Sequence changes in a minibinder against a molybdenum cofactor carrier

The target is the molybdenum cofactor carrier from a Rhodospirillaceae bacterium.

Target sequence: MSSEPDSYVIDKIVSGGQTGVDRAALDAALRLGIECGGWCPLGRWAEDGEIAEHYPLQETESPDPAERTSLNVSESDGTLVLADEGLDDGSMLTVELAQKLGKSCLIFDFQGKGHVSDVRDWIVRDEVKILNVAGGRESTSPGIYELSIGFLTELFGSLKS

Starting binder sequence: QEQLTPEQYETAKKIMRKLIGIFLKGGDLIDVKKYSQMFNVTEEELIRFLEEEGLLHAIKEVN

Modelled complex:
Amino acid sequence: MSSEPDSYVIDKIVSGGQTGVDRAALDAALRLGIECGGWCPLGRWAEDGEIAEHYPLQETESPDPAERTSLNVSESDGTLVLADEGLDDGSMLTVELAQKLGKSCLIFDFQGKGHVSDVRDWIVRDEVKILNVAGGRESTSPGIYELSIGFLTELFGSLKS
Amino acid sequence: QEQLTPEQYETAKKIMRKLIGIFLKGGDLIDVKKYSQMFNVTEEELIRFLEEEGLLHAIKEVN
């Protein structure tokens, strides 16, 4: 028996379970067999309804999304924020919390100039082992799930060691 | 790192303007290395933006 399980530079992907970027991060991690998790609001709510059971998220004590956002930032090593032509209010809060807590944070806007390798290099440089992924929700950034799942699948694939 | 097109620069400026405004109100000085990394722009691009916004005085002194 000589094969070993896949090994990645990161240990875990976390998100808040919302539509858009959050959901794409969980789906990409699950498809690639990377451990995922994170905090979601009490009631497992998201704008598309109750977050499906197969997403391994923990509920905070409050239905306020800000509490889960704070925990996901504070309990991670770094936060990647995906945007499509600007940040919505939830993404702004995420960046503000990362700054306040002194946590490493990278913003990647799909309309900007950048590449998957920029994010990969940041993850390696800052030794991010638990990666929090945040960004727009589908209602504020229509199509952002599809952009994010493609980007994150490529990114996570490039982290294979 | 390639230079931003004018359109990409306008997109980056929207994000930078909002967040730097919030950070300055919170009492933070501008750490050029940290912020250029966070915004995924070059240090030169961030400094150009800060000059355009009249914020060069807010840059954190480095030792």

All structures and binding effects here are predictions, not measurements, and may be mistaken.

Step 1 introduces L19V, and predicted affinity increases greatly. Leu19, in the binder's first helix, lies against target Leu87, Met92 and Val95, while Val19 keeps only Met92 and Val95. Its neighbours gain contacts: binder Lys18 hydrogen-bonds to the target's Leu87 backbone, and binder Ile22 and Phe23 reach target Met92 and Val95, respectively. The shorter side chain may let the helix settle closer to this hydrophobic patch. The variant becomes the parent.

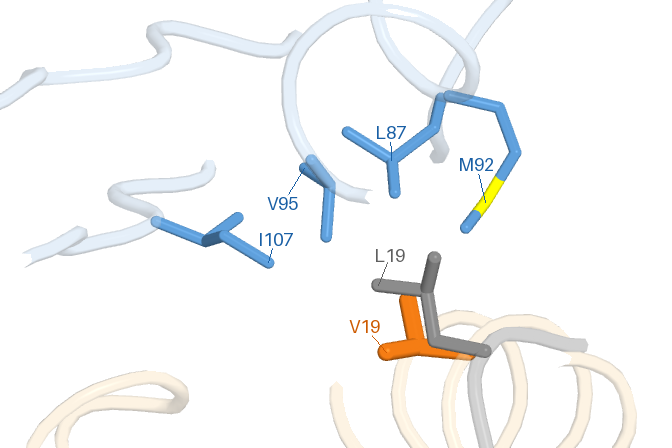
L19V beside target Leu87, Met92 and Val95, with the old side chain gray, the new one orange and target residues blue. Only one of the repeated predictions is pictured each time, with dashes for its possible hydrogen bonds; the text goes by what most predictions agree on, which may be fewer bonds.

In step 2, V19S+D28N+K34Y+N40R is predicted to be very damaging. The binder shifts, and its Ser19 trades the target's Met92 and Val95 for Leu87. Binder Asn28 loses the hydrogen bond that Asp28 makes to target Gln99. Binder Tyr34 forms backbone-directed hydrogen bonds and Arg40 a salt bridge with target Asp118, but these evidently do not compensate. The parent is kept.

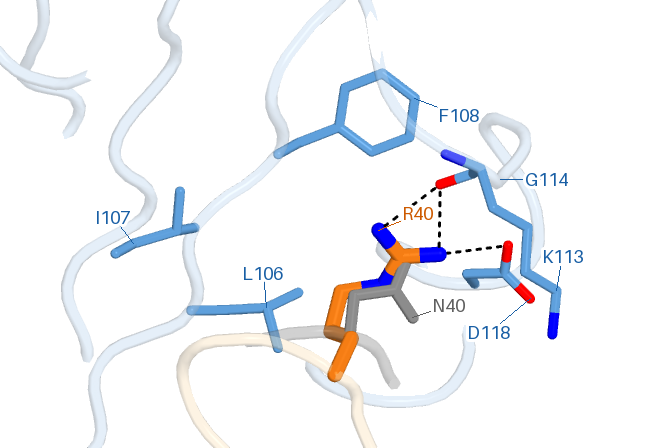
N40R with target Leu106, Phe108, Lys113 and Asp118.

Step 3, Q8E+I22M, gives a higher predicted affinity. Like Ile22, binder Met22 contacts target Met92 and Glu96, and it also reaches Val95, plausibly because it is longer and more flexible. Binder Glu8 stays against target Lys113 but leaves Gly112, and binder Glu45 loses its salt bridge to that lysine. Neither change is tested alone, and both are carried forward.

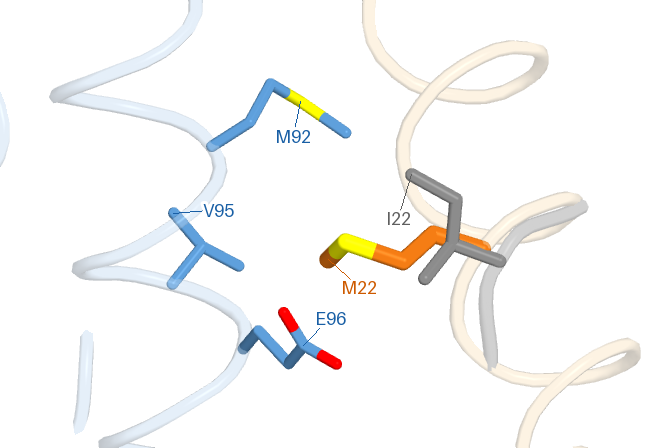
I22M with target Met92, Val95 and Glu96.

D28N+Y35M+M38I+F39Y, in step 4, is expected to be a far weaker binder. No reliable bound arrangement emerges, so only the parent's contacts can be read. There, binder Asp28 and Tyr35 hydrogen-bond to target Gln99, while binder Met38 and Phe39 cover target Ile107. Disturbing both groups at once may explain the loss.

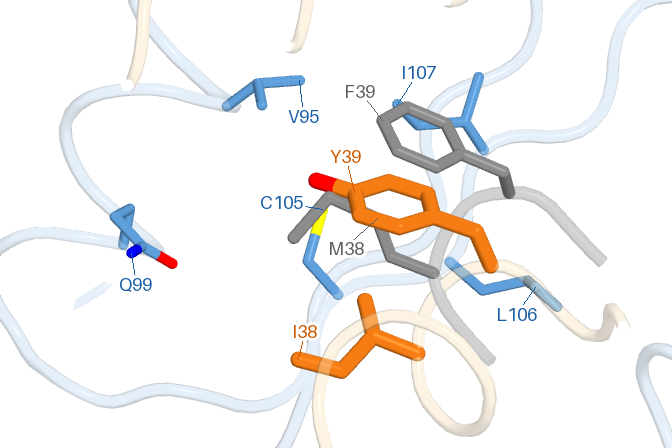
M38I and F39Y laid onto the parent's pose, near target Gln99, Cys105 and Ile107.

With I15Q+V19A in step 5, predicted affinity falls sharply, and the binder's placement is again uncertain. In the parent, Ile15 rests on target Ile107 and Asp109, and Val19 on target Met92 and Val95. Making one polar and shrinking the other probably erodes the helix's hydrophobic face.

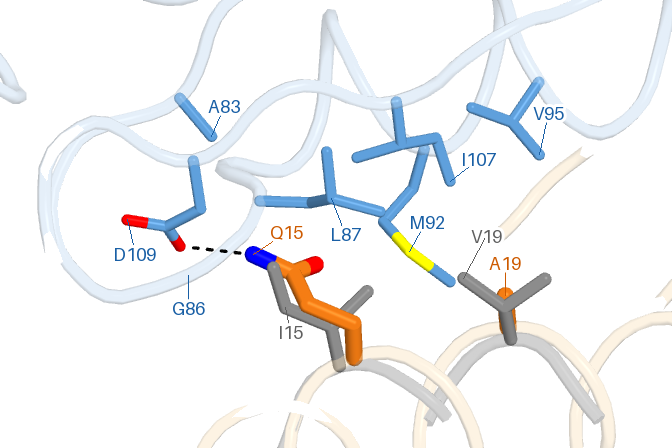
I15Q and V19A near target Met92, Val95, Ile107 and Asp109.

Step 6 makes E7K, which is predicted to be tolerated. Glu7, in the binder's first helix, has no lasting target contact, whereas Lys7 hydrogen-bonds to target Gln111. A bond at the edge of the interface may be worth little because water competes for it. The change is not kept.

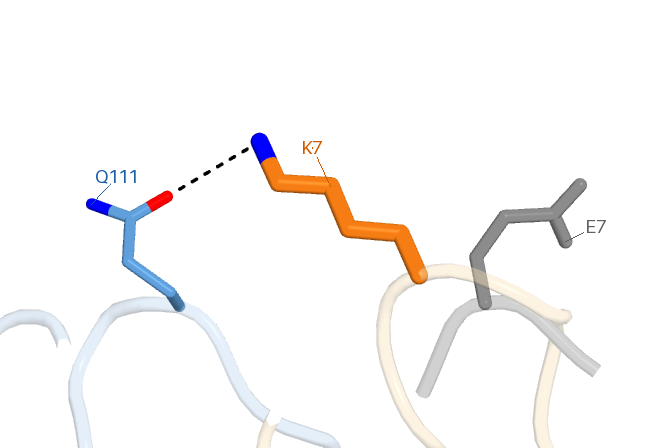
E7K with target Gln111.

N40G, in step 7, underperforms the parent in silico. Asn40, in the loop after the binder's second helix, touches and hydrogen-bonds to target Asp118, and glycine makes no steady contact. This single change suggests that the amide is useful, although glycine may also loosen the loop.

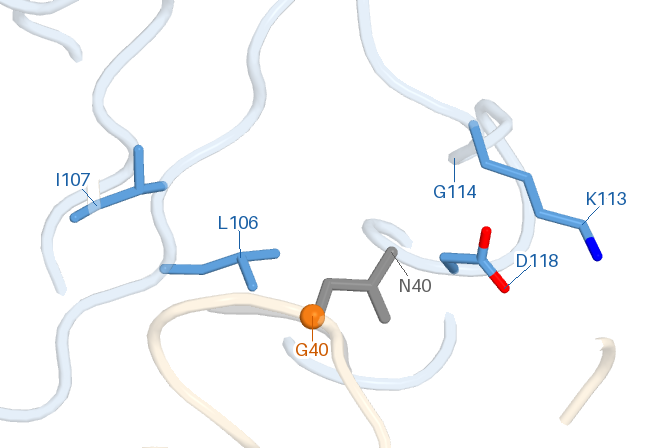
N40G near target Lys113, Gly114 and Asp118.

For step 8, E2S+G21K+Q37P+M38I, predicted affinity is much lower. Binder Ser2 gives up Glu2's salt bridge with target Lys113, and Lys21 finds no partner. Binder Pro37 only grazes target Arg125, against which Gln37 lies, and proline may distort the second helix. Binder Ile38 keeps the backbone hydrogen bond to target Ile107 but loses Cys105, and binder Lys34 releases target Gln99. The loss cannot be assigned to one change.

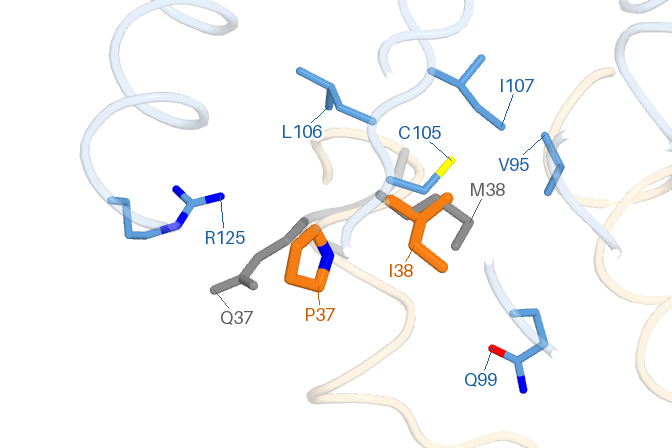
Q37P and M38I near target Cys105, Ile107 and Arg125.

Step 9, G26M, leaves predicted affinity essentially unchanged. Gly26 ends the binder's first helix without engaging the target, whereas Met26 lies across target Glu96, Gln99 and Lys100. These polar side chains may offer methionine little hydrophobic burial, and the parent stays as it is.

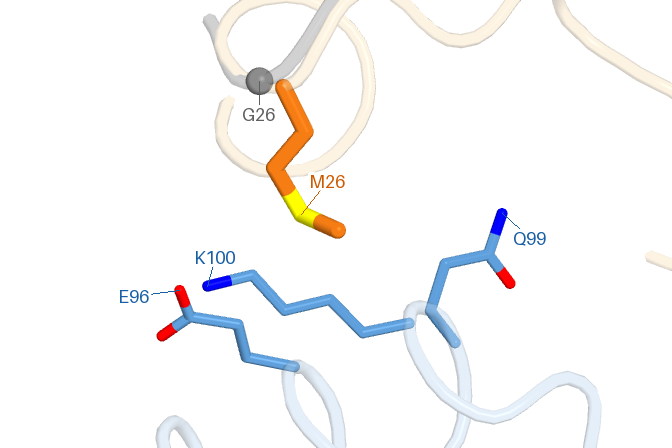
G26M with target Glu96, Gln99 and Lys100.

In step 10, E8R+F23L+D28E+M38Q underperforms badly in silico. The binder adopts a different pose: its Leu23 meets target Pro63, and its Gln38 meets target Trp45 and Pro65. Binder Arg8 and Glu28 have no steady partners. Altering the contacts with target Lys113, Val95, Gln99 and Ile107 together may leave too little to hold the original site.

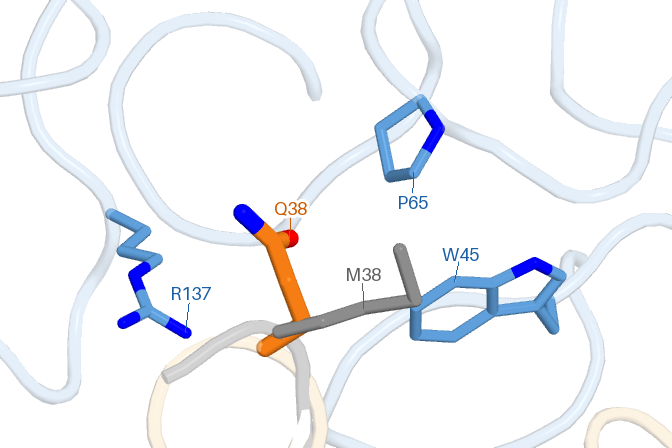
M38Q near target Trp45, Pro65 and Arg137, with the old binder laid onto the new pose.

The step 11 variant, E2Q+F23K+M38F+N40Y, is expected to bind far more weakly, and its position on the target is unresolved. It puts a charge where binder Phe23 covers target Val95, and removes the charge that pairs binder Glu2 with target Lys113. It also places bulky rings where the parent meets target Ile107 and Asp118. Any of these could contribute.

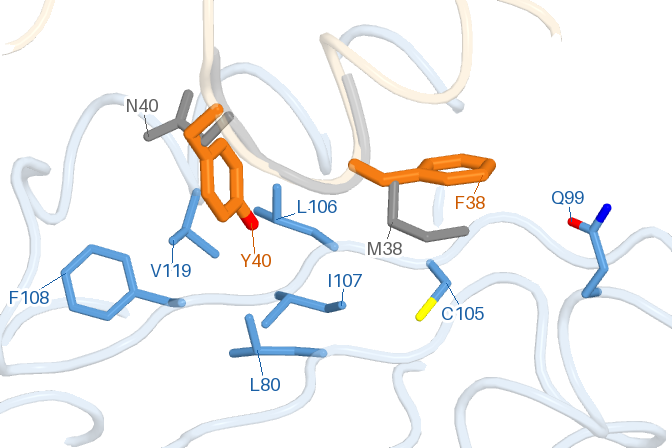
M38F and N40Y laid onto the parent's pose, near target Cys105, Leu106, Ile107 and Phe108.

S36A, in step 12, is predicted to be neutral and is not kept. Neither serine nor alanine at this position in the binder's second helix engages the target, which fits the lack of effect.

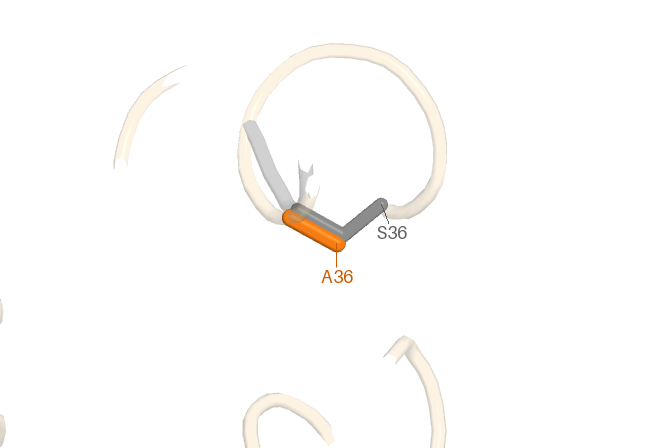
S36A, with no target residue close enough to be drawn.

Step 13 combines G26M+M38Q, and the pair is predicted to be tolerated. Binder Met26 repeats its step 9 contacts. Like Met38, binder Gln38 lies on target Cys105 and Ile107 and keeps the backbone hydrogen bond to Ile107. An unbranched, flexible side chain may suffice here, and M38Q alone is unlikely to explain step 10. The parent is unchanged.

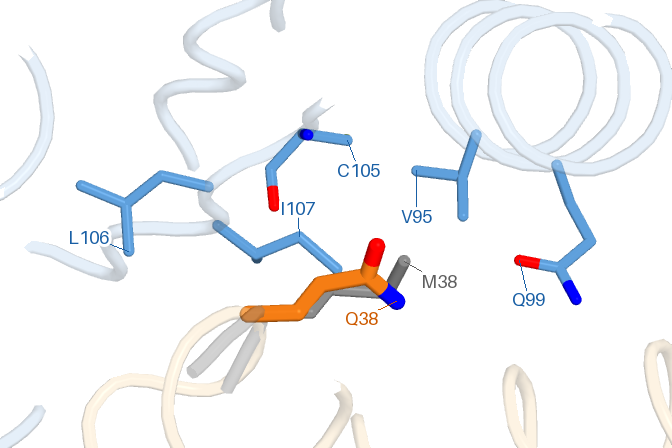
M38Q with target Cys105, Leu106 and Ile107.

L4F+T11S+G26M+Q37Y, in step 14, outperforms the parent in silico. Binder Ser11 keeps Thr11's contact with target Gln111, leaves Gly112 and gains a hydrogen bond to Asp109. Binder Phe4 and Tyr37 keep their predecessors' partners, target Lys113 and Arg125, and aromatic rings generally suit such long cationic side chains. Binder Glu2 gains a hydrogen bond to target His115, and binder Glu45 regains its salt bridge with target Lys113. Met26 makes its earlier contacts and is neutral alone, so the gain probably involves the other changes. The whole set passes into the new parent.

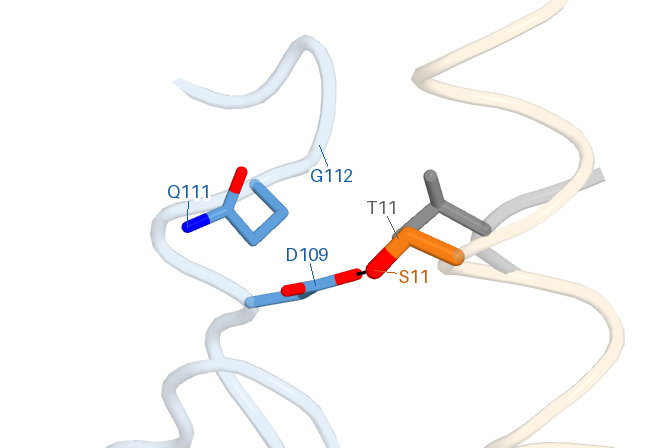
T11S with target Asp109, Gln111 and Gly112.

Predicted affinity decreases with E2H+S11R+V19A+Y35Q in step 15. Binder His2 loses the bond to target His115, and binder Arg11 loses the bond to target Asp109 despite its opposite charge. Binder Ala19 scarcely reaches target Met92 and Val95. Binder Gln35 preserves Tyr35's hydrogen bond to target Gln99, but binder Lys34 loses its own. These losses may add up, and the parent is retained.

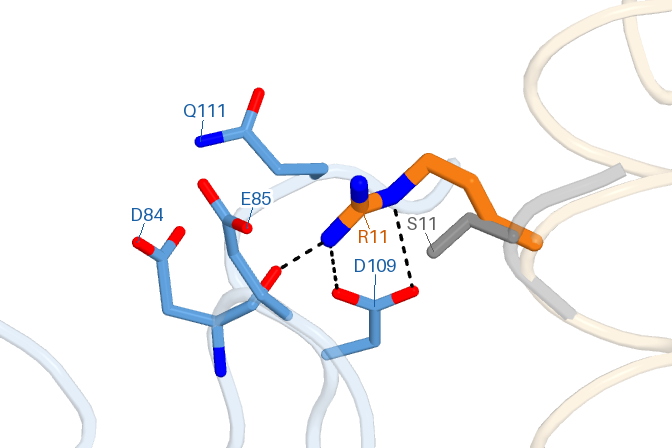
S11R near target Asp109 and Gln111.

Step 16, E2S+S11R+M26R+Y37R, is predicted to be damaging. The bonds from binder positions 2 and 11 to target His115 and Asp109 are again lost. Binder Arg26 contacts target Glu96 and Lys100 but not Gln99, which also loses its bond to binder Asp28. Binder Arg37 brings a positive charge close to target Arg125, where repulsion is likely.

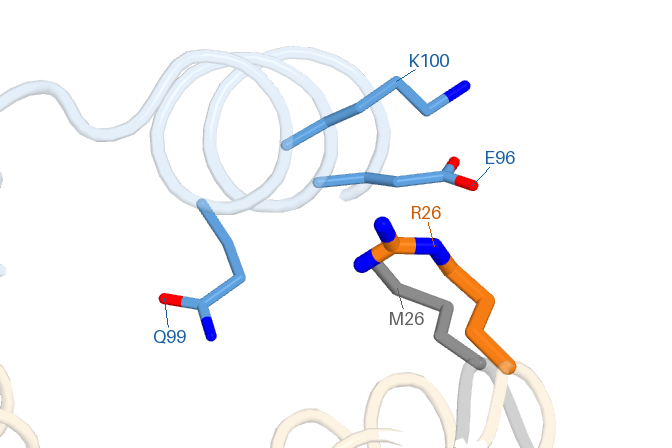
M26R with target Glu96, Gln99 and Lys100.

The best design overall is that of step 14, carrying L4F+Q8E+T11S+L19V+I22M+G26M+Q37Y. Its interface is modelled with confidence, and it is expected to be a much stronger binder than the starting design.

Final binder sequence: QEQFTPEEYESAKKIMRKVIGMFLKMGDLIDVKKYSYMFNVTEEELIRFLEEEGLLHAIKEVN

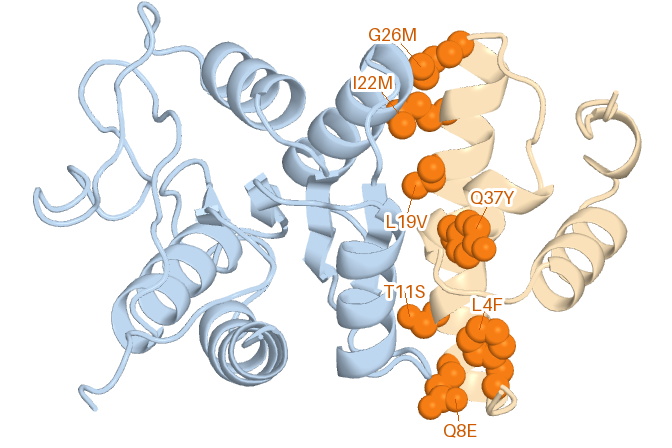
The whole final complex, with the target pale blue, the binder pale orange and the side chains that differ from the start as orange spheres.

The predictions favor a hydrophobic first helix, with binder Ile15, Val19, Met22 and Phe23 covering target Leu87, Met92, Val95 and Ile107. The clearest preference is valine over leucine at position 19, while alanine and serine there appear only in variants predicted to be weaker. Binder position 38 bonds through its backbone to target Ile107 and accepts methionine or glutamine, with Phe39 alongside.

Around this core, the favored designs keep hydrogen bonds from binder Asp28, Lys34 and Tyr35 to target Gln99, and from binder Asn40 to target Asp118. On evidence from combined changes only, they also favor a small hydroxyl side chain at binder position 11 for target Asp109, aromatic rings at 4 and 37 for target Lys113 and Arg125, and glutamates near Lys113. Glycine at binder position 40 is disfavored, and so, less certainly, are polar residues on the hydrophobic face and proline or arginine at 37. Extra edge contacts from position 7 or 26 bring no predicted gain on their own.